A phenylalanine on a helix of the target, a putative pterin-4-alpha-carbinolamine dehydratase, anchors a greasy patch beside the edge of a β-sheet. The starting minibinder lays its third strand along that edge and its second helix across the patch. All structures and outcomes here come from computation, not from experiment.

Target: MTVKLTEQEVSDALSELKGWELRDGKLCTDLEFDNFISAFAFMTRVAMRAEKIDHHPEWSNVYKKVSIALTTHDAGGLSAKDLALAEAIKQELSR

Starting binder: MSAREEQEALRRELLRLIAAEFGPGVEVRMPSEPGYPSPYIEVRINGYELVMPLYVGGMSEEDLEAAARAMRAEIEENKELLR

Here is the predicted structure of the unmutated complex.
Amino acid sequence: MTVKLTEQEVSDALSELKGWELRDGKLCTDLEFDNFISAFAFMTRVAMRAEKIDHHPEWSNVYKKVSIALTTHDAGGLSAKDLALAEAIKQELSR
Amino acid sequence: MSAREEQEALRRELLRLIAAEFGPGVEVRMPSEPGYPSPYIEVRINGYELVMPLYVGGMSEEDLEAAARAMRAEIEENKELLR
Repeated sequence: MTVKLTEQEVSDALSELKGWELRDGKLCTDLEFDNFISAFAFMTRVAMRAEKIDHHPEWSNVYKKVSIALTTHDAGGLSAKDLALAEAIKQELSR
Repeated sequence: MSAREEQEALRRELLRLIAAEFGPGVEVRMPSEPGYPSPYIEVRINGYELVMPLYVGGMSEEDLEAAARAMRAEIEENKELLR
């Protein structure tokens, strides 16, 4: 059901996603906030978006820093779900 | 206590504060899955499950209280996302 994106589709998406890059086939970004509370508030918003999309990031938090990696196990790589979640994250970063 | 034990205690305190902010309709837990590189929390609210990583090292009680209030504010401000 979940379809892996082509290399061209990934390349096109990356041109629109400033601050993201491929690492080991995953769509990744490293973020730093002013403090832990700002990072935690951001993660709360992303968790709500992830739950609504039913697609969740591989991510970690250390104090005011958040590292995010997106992938779709069922697709064996990146899928449209990863792009949808990346767009949701981009929207939450602009708020 | 060890650094690891201190971290777990702080996470448990944050979860307690979150539960206090939302009242009895919210369930919070700290899953313990072997092999996970960082701890996670789960907050169940309005039939949704919010899962996020969490490191609280060096945080004061006042910081944990502020974090719990921030979570409540974000959920209230963005409840459309959970509809």

Each variant is built on the template, the best design so far, and compared with it. Substitutions are always in the binder.

## E49T/P53L

E49T/P53L alters strand 3, where Glu49 makes a backbone hydrogen bond to target Glu51 and Pro53 rests against target Met43, Trp59, Ser60 and Asn61. The binder's predicted hold is weaker. Leu53 gains a backbone bond to Asn61 but leaves Met43, and Thr49 only grazes Glu51. Binder Ile41 and Met52 also lose packing, suggesting that the strand sits differently.

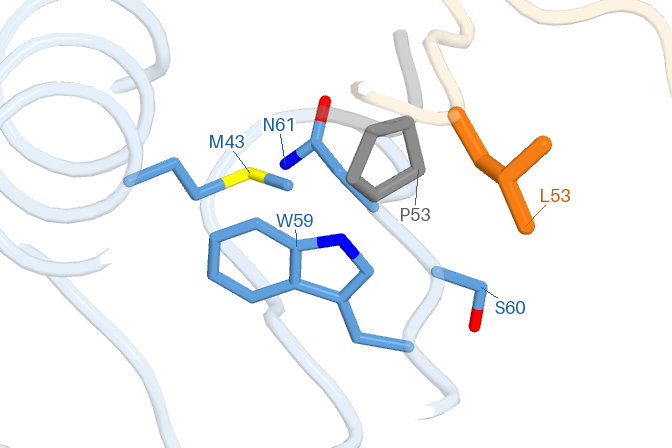
P53L beside target Met43, Trp59, Ser60 and Asn61, with the old side chain gray, the new one orange and target residues blue. The close-ups each come from a single predicted structure, whose polar contacts are dashed; only those that persist from model to model count as bonds in the text.

## L14E/E74K/L81F

In L14E/E74K/L81F, Leu14 of helix 1 gives up its place on target Phe40. In helix 2, Glu74 had formed a salt bridge with target Arg45, and Leu81 had covered target Met48 and Arg49. Modelled binding is far weaker than the template's, with no reliable pose. A charge against Phe40 and a lysine facing Arg45 are both plausible causes.

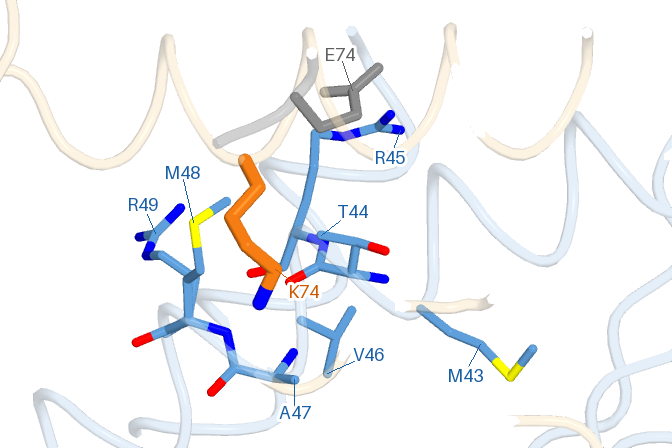
E74K overlaid on the template's pose, near target Thr44, Arg45 and Met48.

## P53E/A67V

P53E/A67V replaces the proline at the sheet edge and Ala67, which sits in helix 2 against target Phe36 and Phe40. The result is predicted to be a much looser binder, and its placement is uncertain. Branched valine may crowd the rings, or glutamate may be poorly solvated beside Met43.

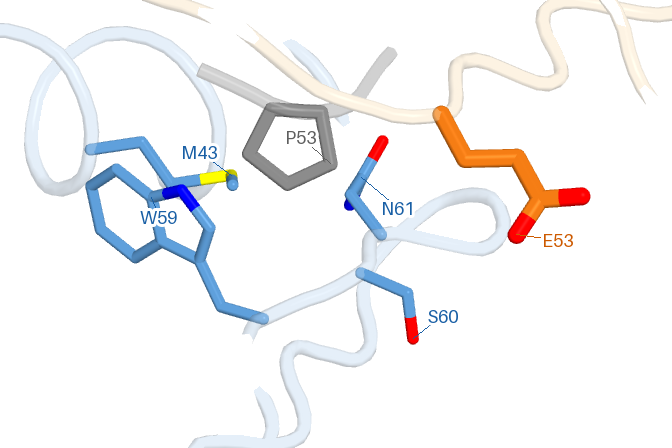
P53E with target Met43, Trp59, Ser60 and Asn61.

## D63G/M71K

D63G/M71K changes two helix 2 residues: Asp63 brushes target Ile37, and Met71 lies on target Phe40 and Thr44. It makes for a far worse binder in the prediction, with no dependable complex. Lysine probably brings a charge into the nonpolar center, while glycine may loosen the helix.

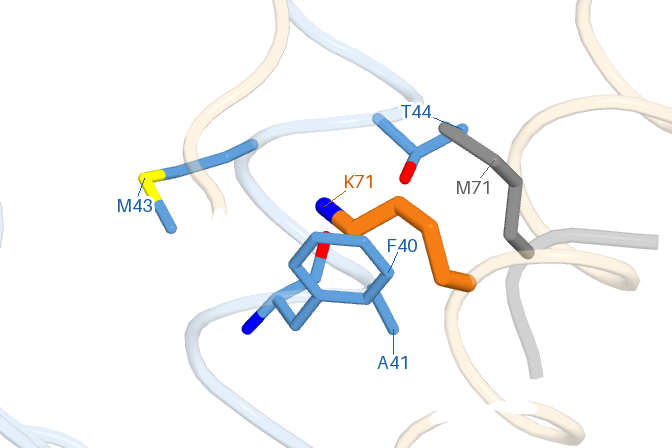
M71K on the template's pose, beside target Phe40, Ala41, Met43 and Thr44.

## D63F/E74R

D63F/E74R puts a ring at Asp63, near target Ile37, and reverses the charge of Glu74, which lies along target Ala41, Thr44 and Arg45. The computed outlook is strongly negative, and no convincing pose emerges. Repulsion from Arg45 is a likely reason, though the added ring could contribute.

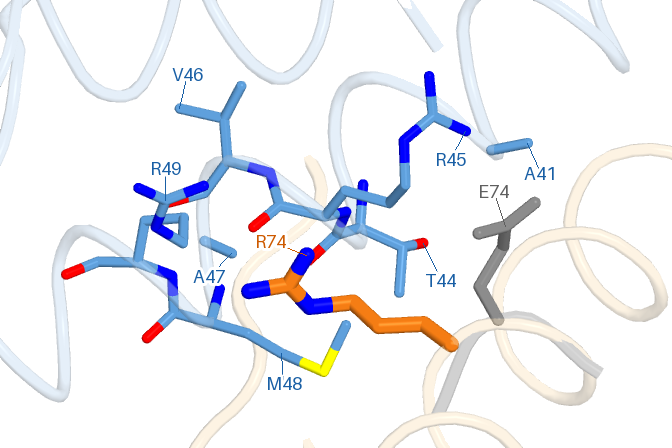
E74R on the template's pose, near target Ala41, Thr44 and Arg45.

## Y55F/A67R

Y55F/A67R removes the hydroxyl from Tyr55, which touches target Val62 and has a backbone hydrogen bond with target Asn61, and enlarges Ala67 beside the target's phenylalanines. The expected hold is far weaker, and the binder has no settled position. A long, charged arginine against those rings seems more disruptive than a missing hydroxyl, but neither is tested alone.

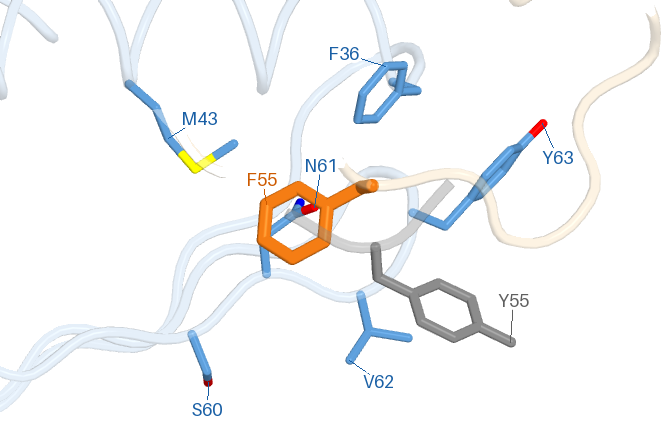
Y55F on the template's pose, with target Asn61, Val62 and Tyr63.

## A67K/E74D

A67K/E74D again changes Ala67, next to target Phe36 and Phe40, and shortens Glu74, the partner of target Arg45. Predicted binding falls far below the template's, leaving no trustworthy structure. Lysine likely fits badly in alanine's small space, and aspartate keeps the charge but may lack the reach.

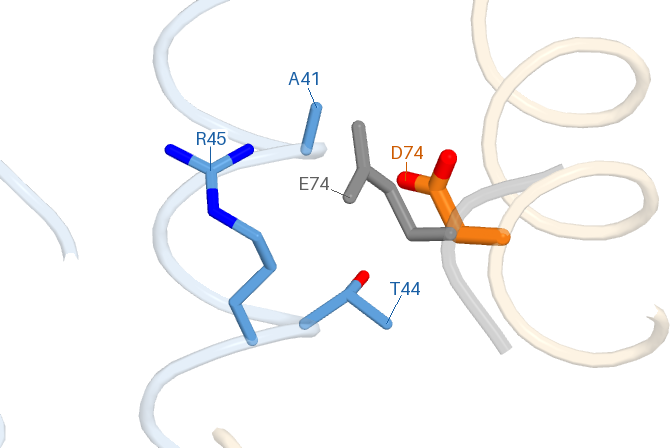
E74D on the template's pose, beside target Ala41, Thr44 and Arg45.

## D63F/I75H/L81I

D63F/I75H/L81I spans helix 2, from Asp63 near target Ile37, through Ile75 on target Thr44 and Met48, to Leu81 on Met48 and Arg49. The modelled binder is much looser and cannot be placed with confidence. Polar histidine and β-branched isoleucine may disturb the cover over Met48, although D63F could also be responsible.

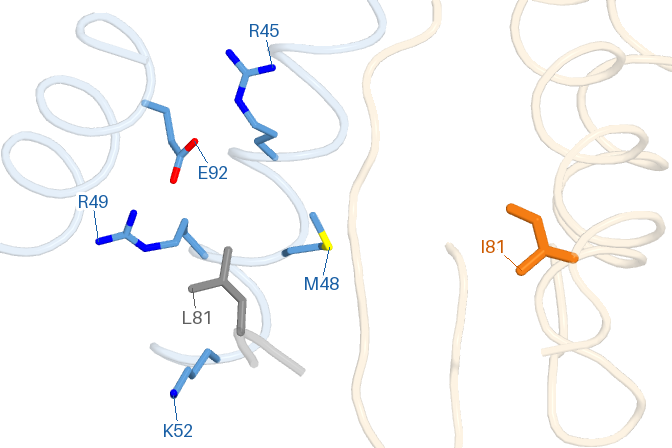
L81I on the template's pose, near target Met48, Arg49 and Lys52.

## Y40L/P53D

Y40L/P53D replaces Tyr40 of strand 2, which hydrogen-bonds to the backbone of target Trp59, and Pro53, which lies against that tryptophan. The pair makes for a worse predicted binder. Leu40 has no lasting contact, and Asp53 only skims the proline's former partners. Binder Tyr55 gains a backbone-to-backbone bond with target Asn61, apparently too little to offset the lost hydrogen bond and packing.

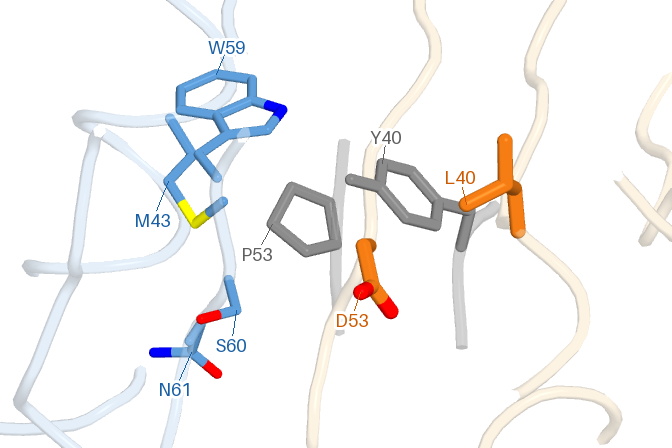
P53D and Y40L with target Met43, Trp59, Ser60 and Asn61.

## P53F/Y55R/E74Q

P53F/Y55R/E74Q changes Pro53 and Tyr55, both along the target's edge strand, and neutralizes Glu74 opposite target Arg45. The predicted outlook is very poor, with no credible pose. Glutamine cannot form the salt bridge, and two large new side chains may unseat the strand.

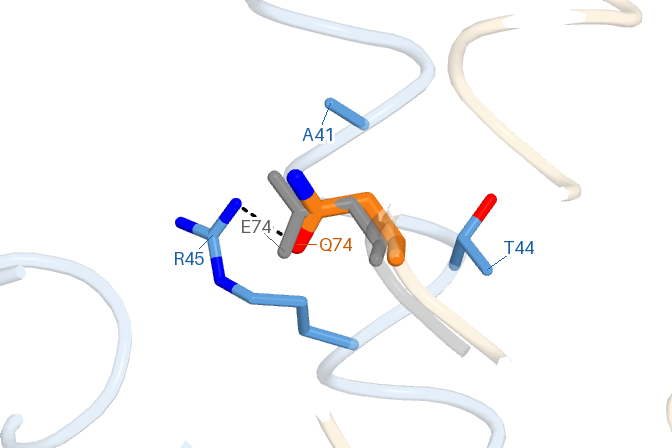
E74Q near target Ala41, Thr44 and Arg45.

## Q7F/I41V/Y48V

Q7F/I41V/Y48V alters Gln7, which is in helix 1 and makes no stable contact, Ile41 of strand 2 on target Phe40, and Tyr48 of strand 3 on target Glu51. The computed hold is weaker. Val48 still meets Glu51, though binder Glu49 loses its hydrogen bond there, and Phe7 stays off the target. Val41 no longer reaches Phe40, which may explain the decline.

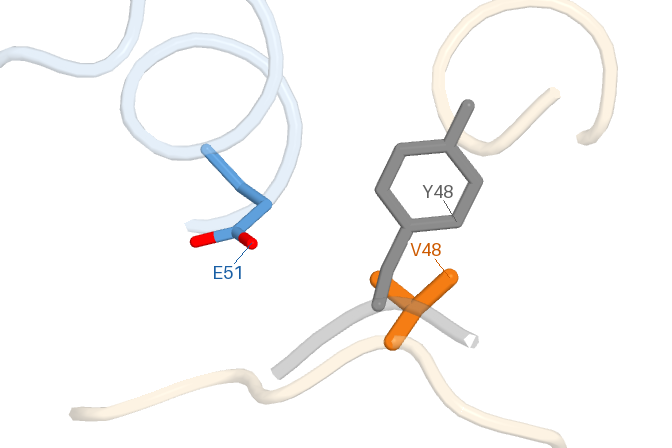
Y48V beside target Glu51.

## Y48A/L81E

Y48A/L81E trims Tyr48, which leans on target Glu51, and puts a charge at Leu81, over target Met48 and Arg49. Binding is predicted to be weaker than in the template. Ala48 hardly reaches Glu51, and Glu81 trades leucine's packing for a salt bridge with target Lys52. An exposed ion pair probably repays little of the lost nonpolar contact.

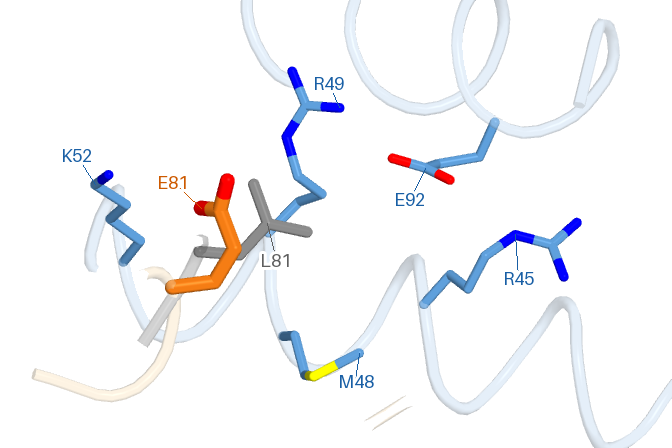
L81E among target Met48, Arg49 and Lys52.

## P53A/L82Y

P53A/L82Y shrinks Pro53 at the sheet edge and enlarges Leu82, which touches target Met48 from the end of helix 2. The modelled binder is looser. Tyr82 adds hydrogen bonds to target Glu92 and Arg95, and Ala53 bonds to the backbone of target Asn61. However, Ala53 leaves Met43 and Trp59, binder Ile41 leaves Phe40, and binder Leu81 leaves Met48. The lost packing seems to outweigh the new bonds.

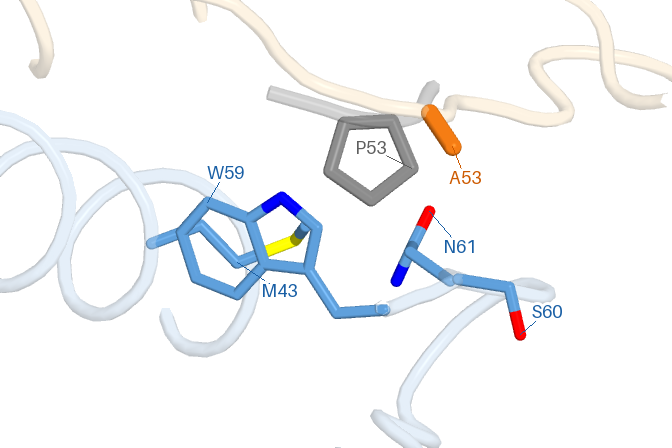
P53A with target Met43, Trp59, Ser60 and Asn61.

## E49D/R83Q

E49D/R83Q shortens Glu49, whose backbone bonds to target Glu51, and neutralizes the terminal Arg83, which has no regular partner. It makes for a better predicted binder and becomes the template. Asp49 keeps the hydrogen bond, and Gln83 gains a backbone hydrogen bond with target Lys52, while binder Ile75 slips off target Thr44. Removing a positive charge near Lys52 may help, but the two effects are not separated.

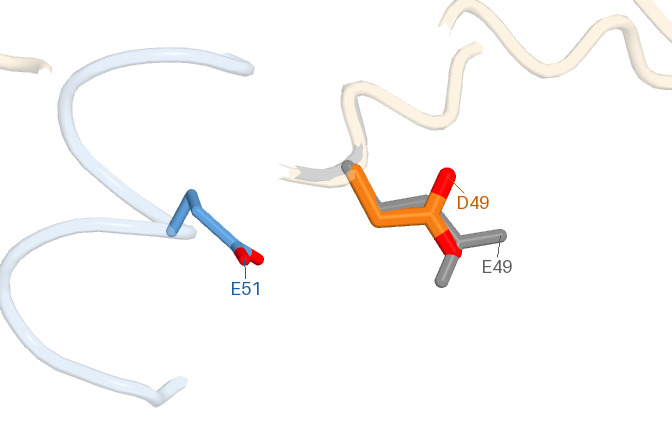
E49D beside target Glu51.

## Y48V/V56L

Y48V/V56L exchanges Tyr48, on target Glu51, and Val56, which touches target Phe36 from the loop after strand 3. The computed outlook is positive, and both substitutions are carried forward. Each keeps its partner, binder Tyr55 pairs backbone to backbone with target Asn61, and binder Asp49 loses its hydrogen bond. Leucine may cover Phe36 more fully. Since Y48V also appears in a weaker variant, its own effect is unclear.

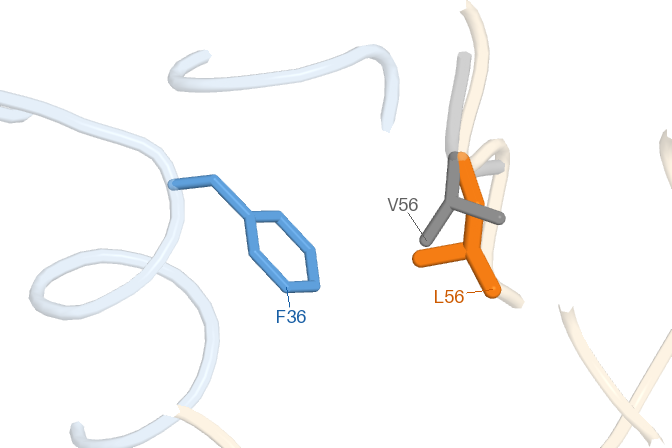
V56L against target Phe36.

## L50F/E74H/E80M

L50F/E74H/E80M replaces Leu50 of strand 3, seated on target Ala47 and Met48, along with Glu74 opposite target Arg45 and Glu80 at the fringe of target Lys52. The predicted hold is far weaker, without a believable pose. Histidine gives up the salt bridge, and phenylalanine may be too bulky for leucine's space.

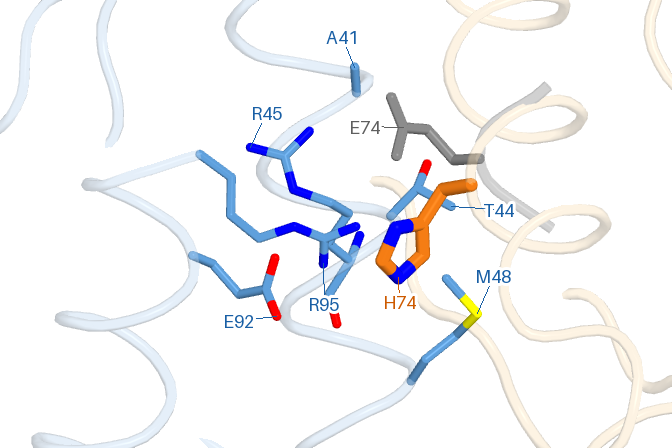
E74H on the template's pose, near target Thr44, Arg45 and Met48.

## Q7N/P39N/I75V

Q7N/P39N/I75V changes Gln7 and the loop residue Pro39, neither in regular contact, and trims Ile75 on target Met48. Modelled binding is stronger, and this becomes the template. Neither asparagine engages the target, and Val75 only grazes Met48. Binder Gly57 gains a backbone hydrogen bond with target Tyr63, while binder Asp49 sits close to the like charge of target Glu51. These contacts do not clearly explain the gain.

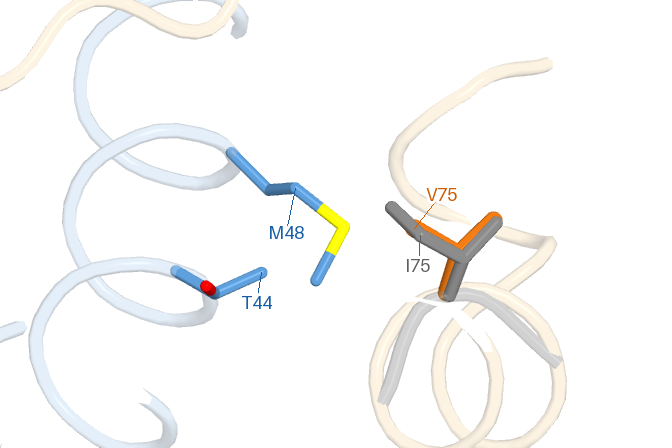
I75V beside target Thr44 and Met48.

## L54A/M71G

L54A/M71G cuts back Leu54 of strand 3, on target Phe36 and Phe40, and Met71, on target Phe40 and Thr44. The binder is predicted to be much looser, with no reliable placement. Losing both side chains probably leaves a cavity around Phe40, and glycine may also destabilize helix 2.

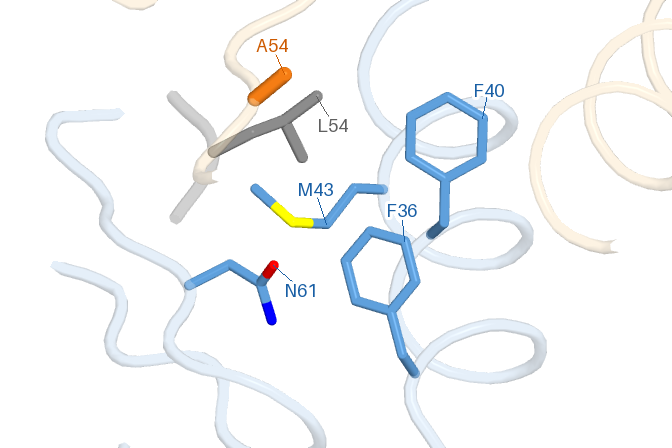
L54A with target Phe36, Phe40, Met43 and Asn61.

## The resulting design

The best design carries Q7N/P39N/Y48V/E49D/V56L/I75V/R83Q. It is predicted to bind far better than the starting binder, with a confidently modelled interface.

Final binder: MSAREENEALRRELLRLIAAEFGPGVEVRMPSEPGYPSNYIEVRINGVDLVMPLYLGGMSEEDLEAAARAMRAEVEENKELLQ

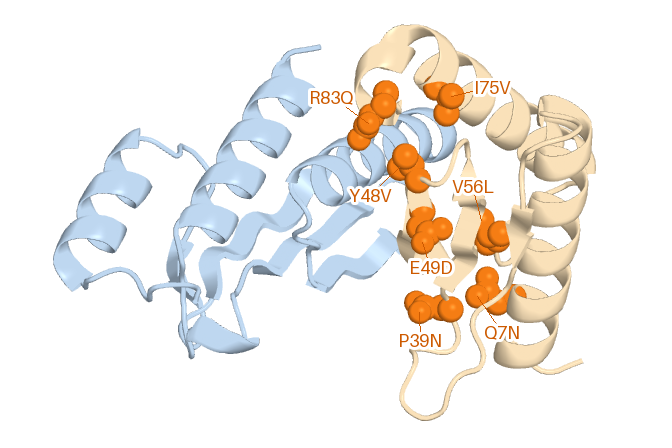
The final complex, with the target pale blue, the binder pale orange and side chains that differ from the start as orange spheres.

## What the target wants

The predictions favor close nonpolar cover of target Phe36 and Phe40, supplied by binder Leu14, Met52, Leu54, Leu56, Met59, Met71 and a small Ala67. Target Met48 calls for similar cover, from binder Leu50, Leu81 and Leu82. Along the target's sheet edge, the favored arrangement is binder Pro53 against Met43 and Trp59, followed by backbone bonds from binder Tyr55 to Asn61 and Gly57 to Tyr63. Opposite target Arg45, the preferred residue is binder Glu74.

Every variant that replaces binder Pro53, Ala67, Met71, Glu74 or Leu81 is predicted to be worse, although each carries other substitutions too. The predictions argue against charges or cavities around the phenylalanines, a positive charge facing Arg45, and trading packing for polar bonds at the rim. The computed gains come from modest changes around an intact core.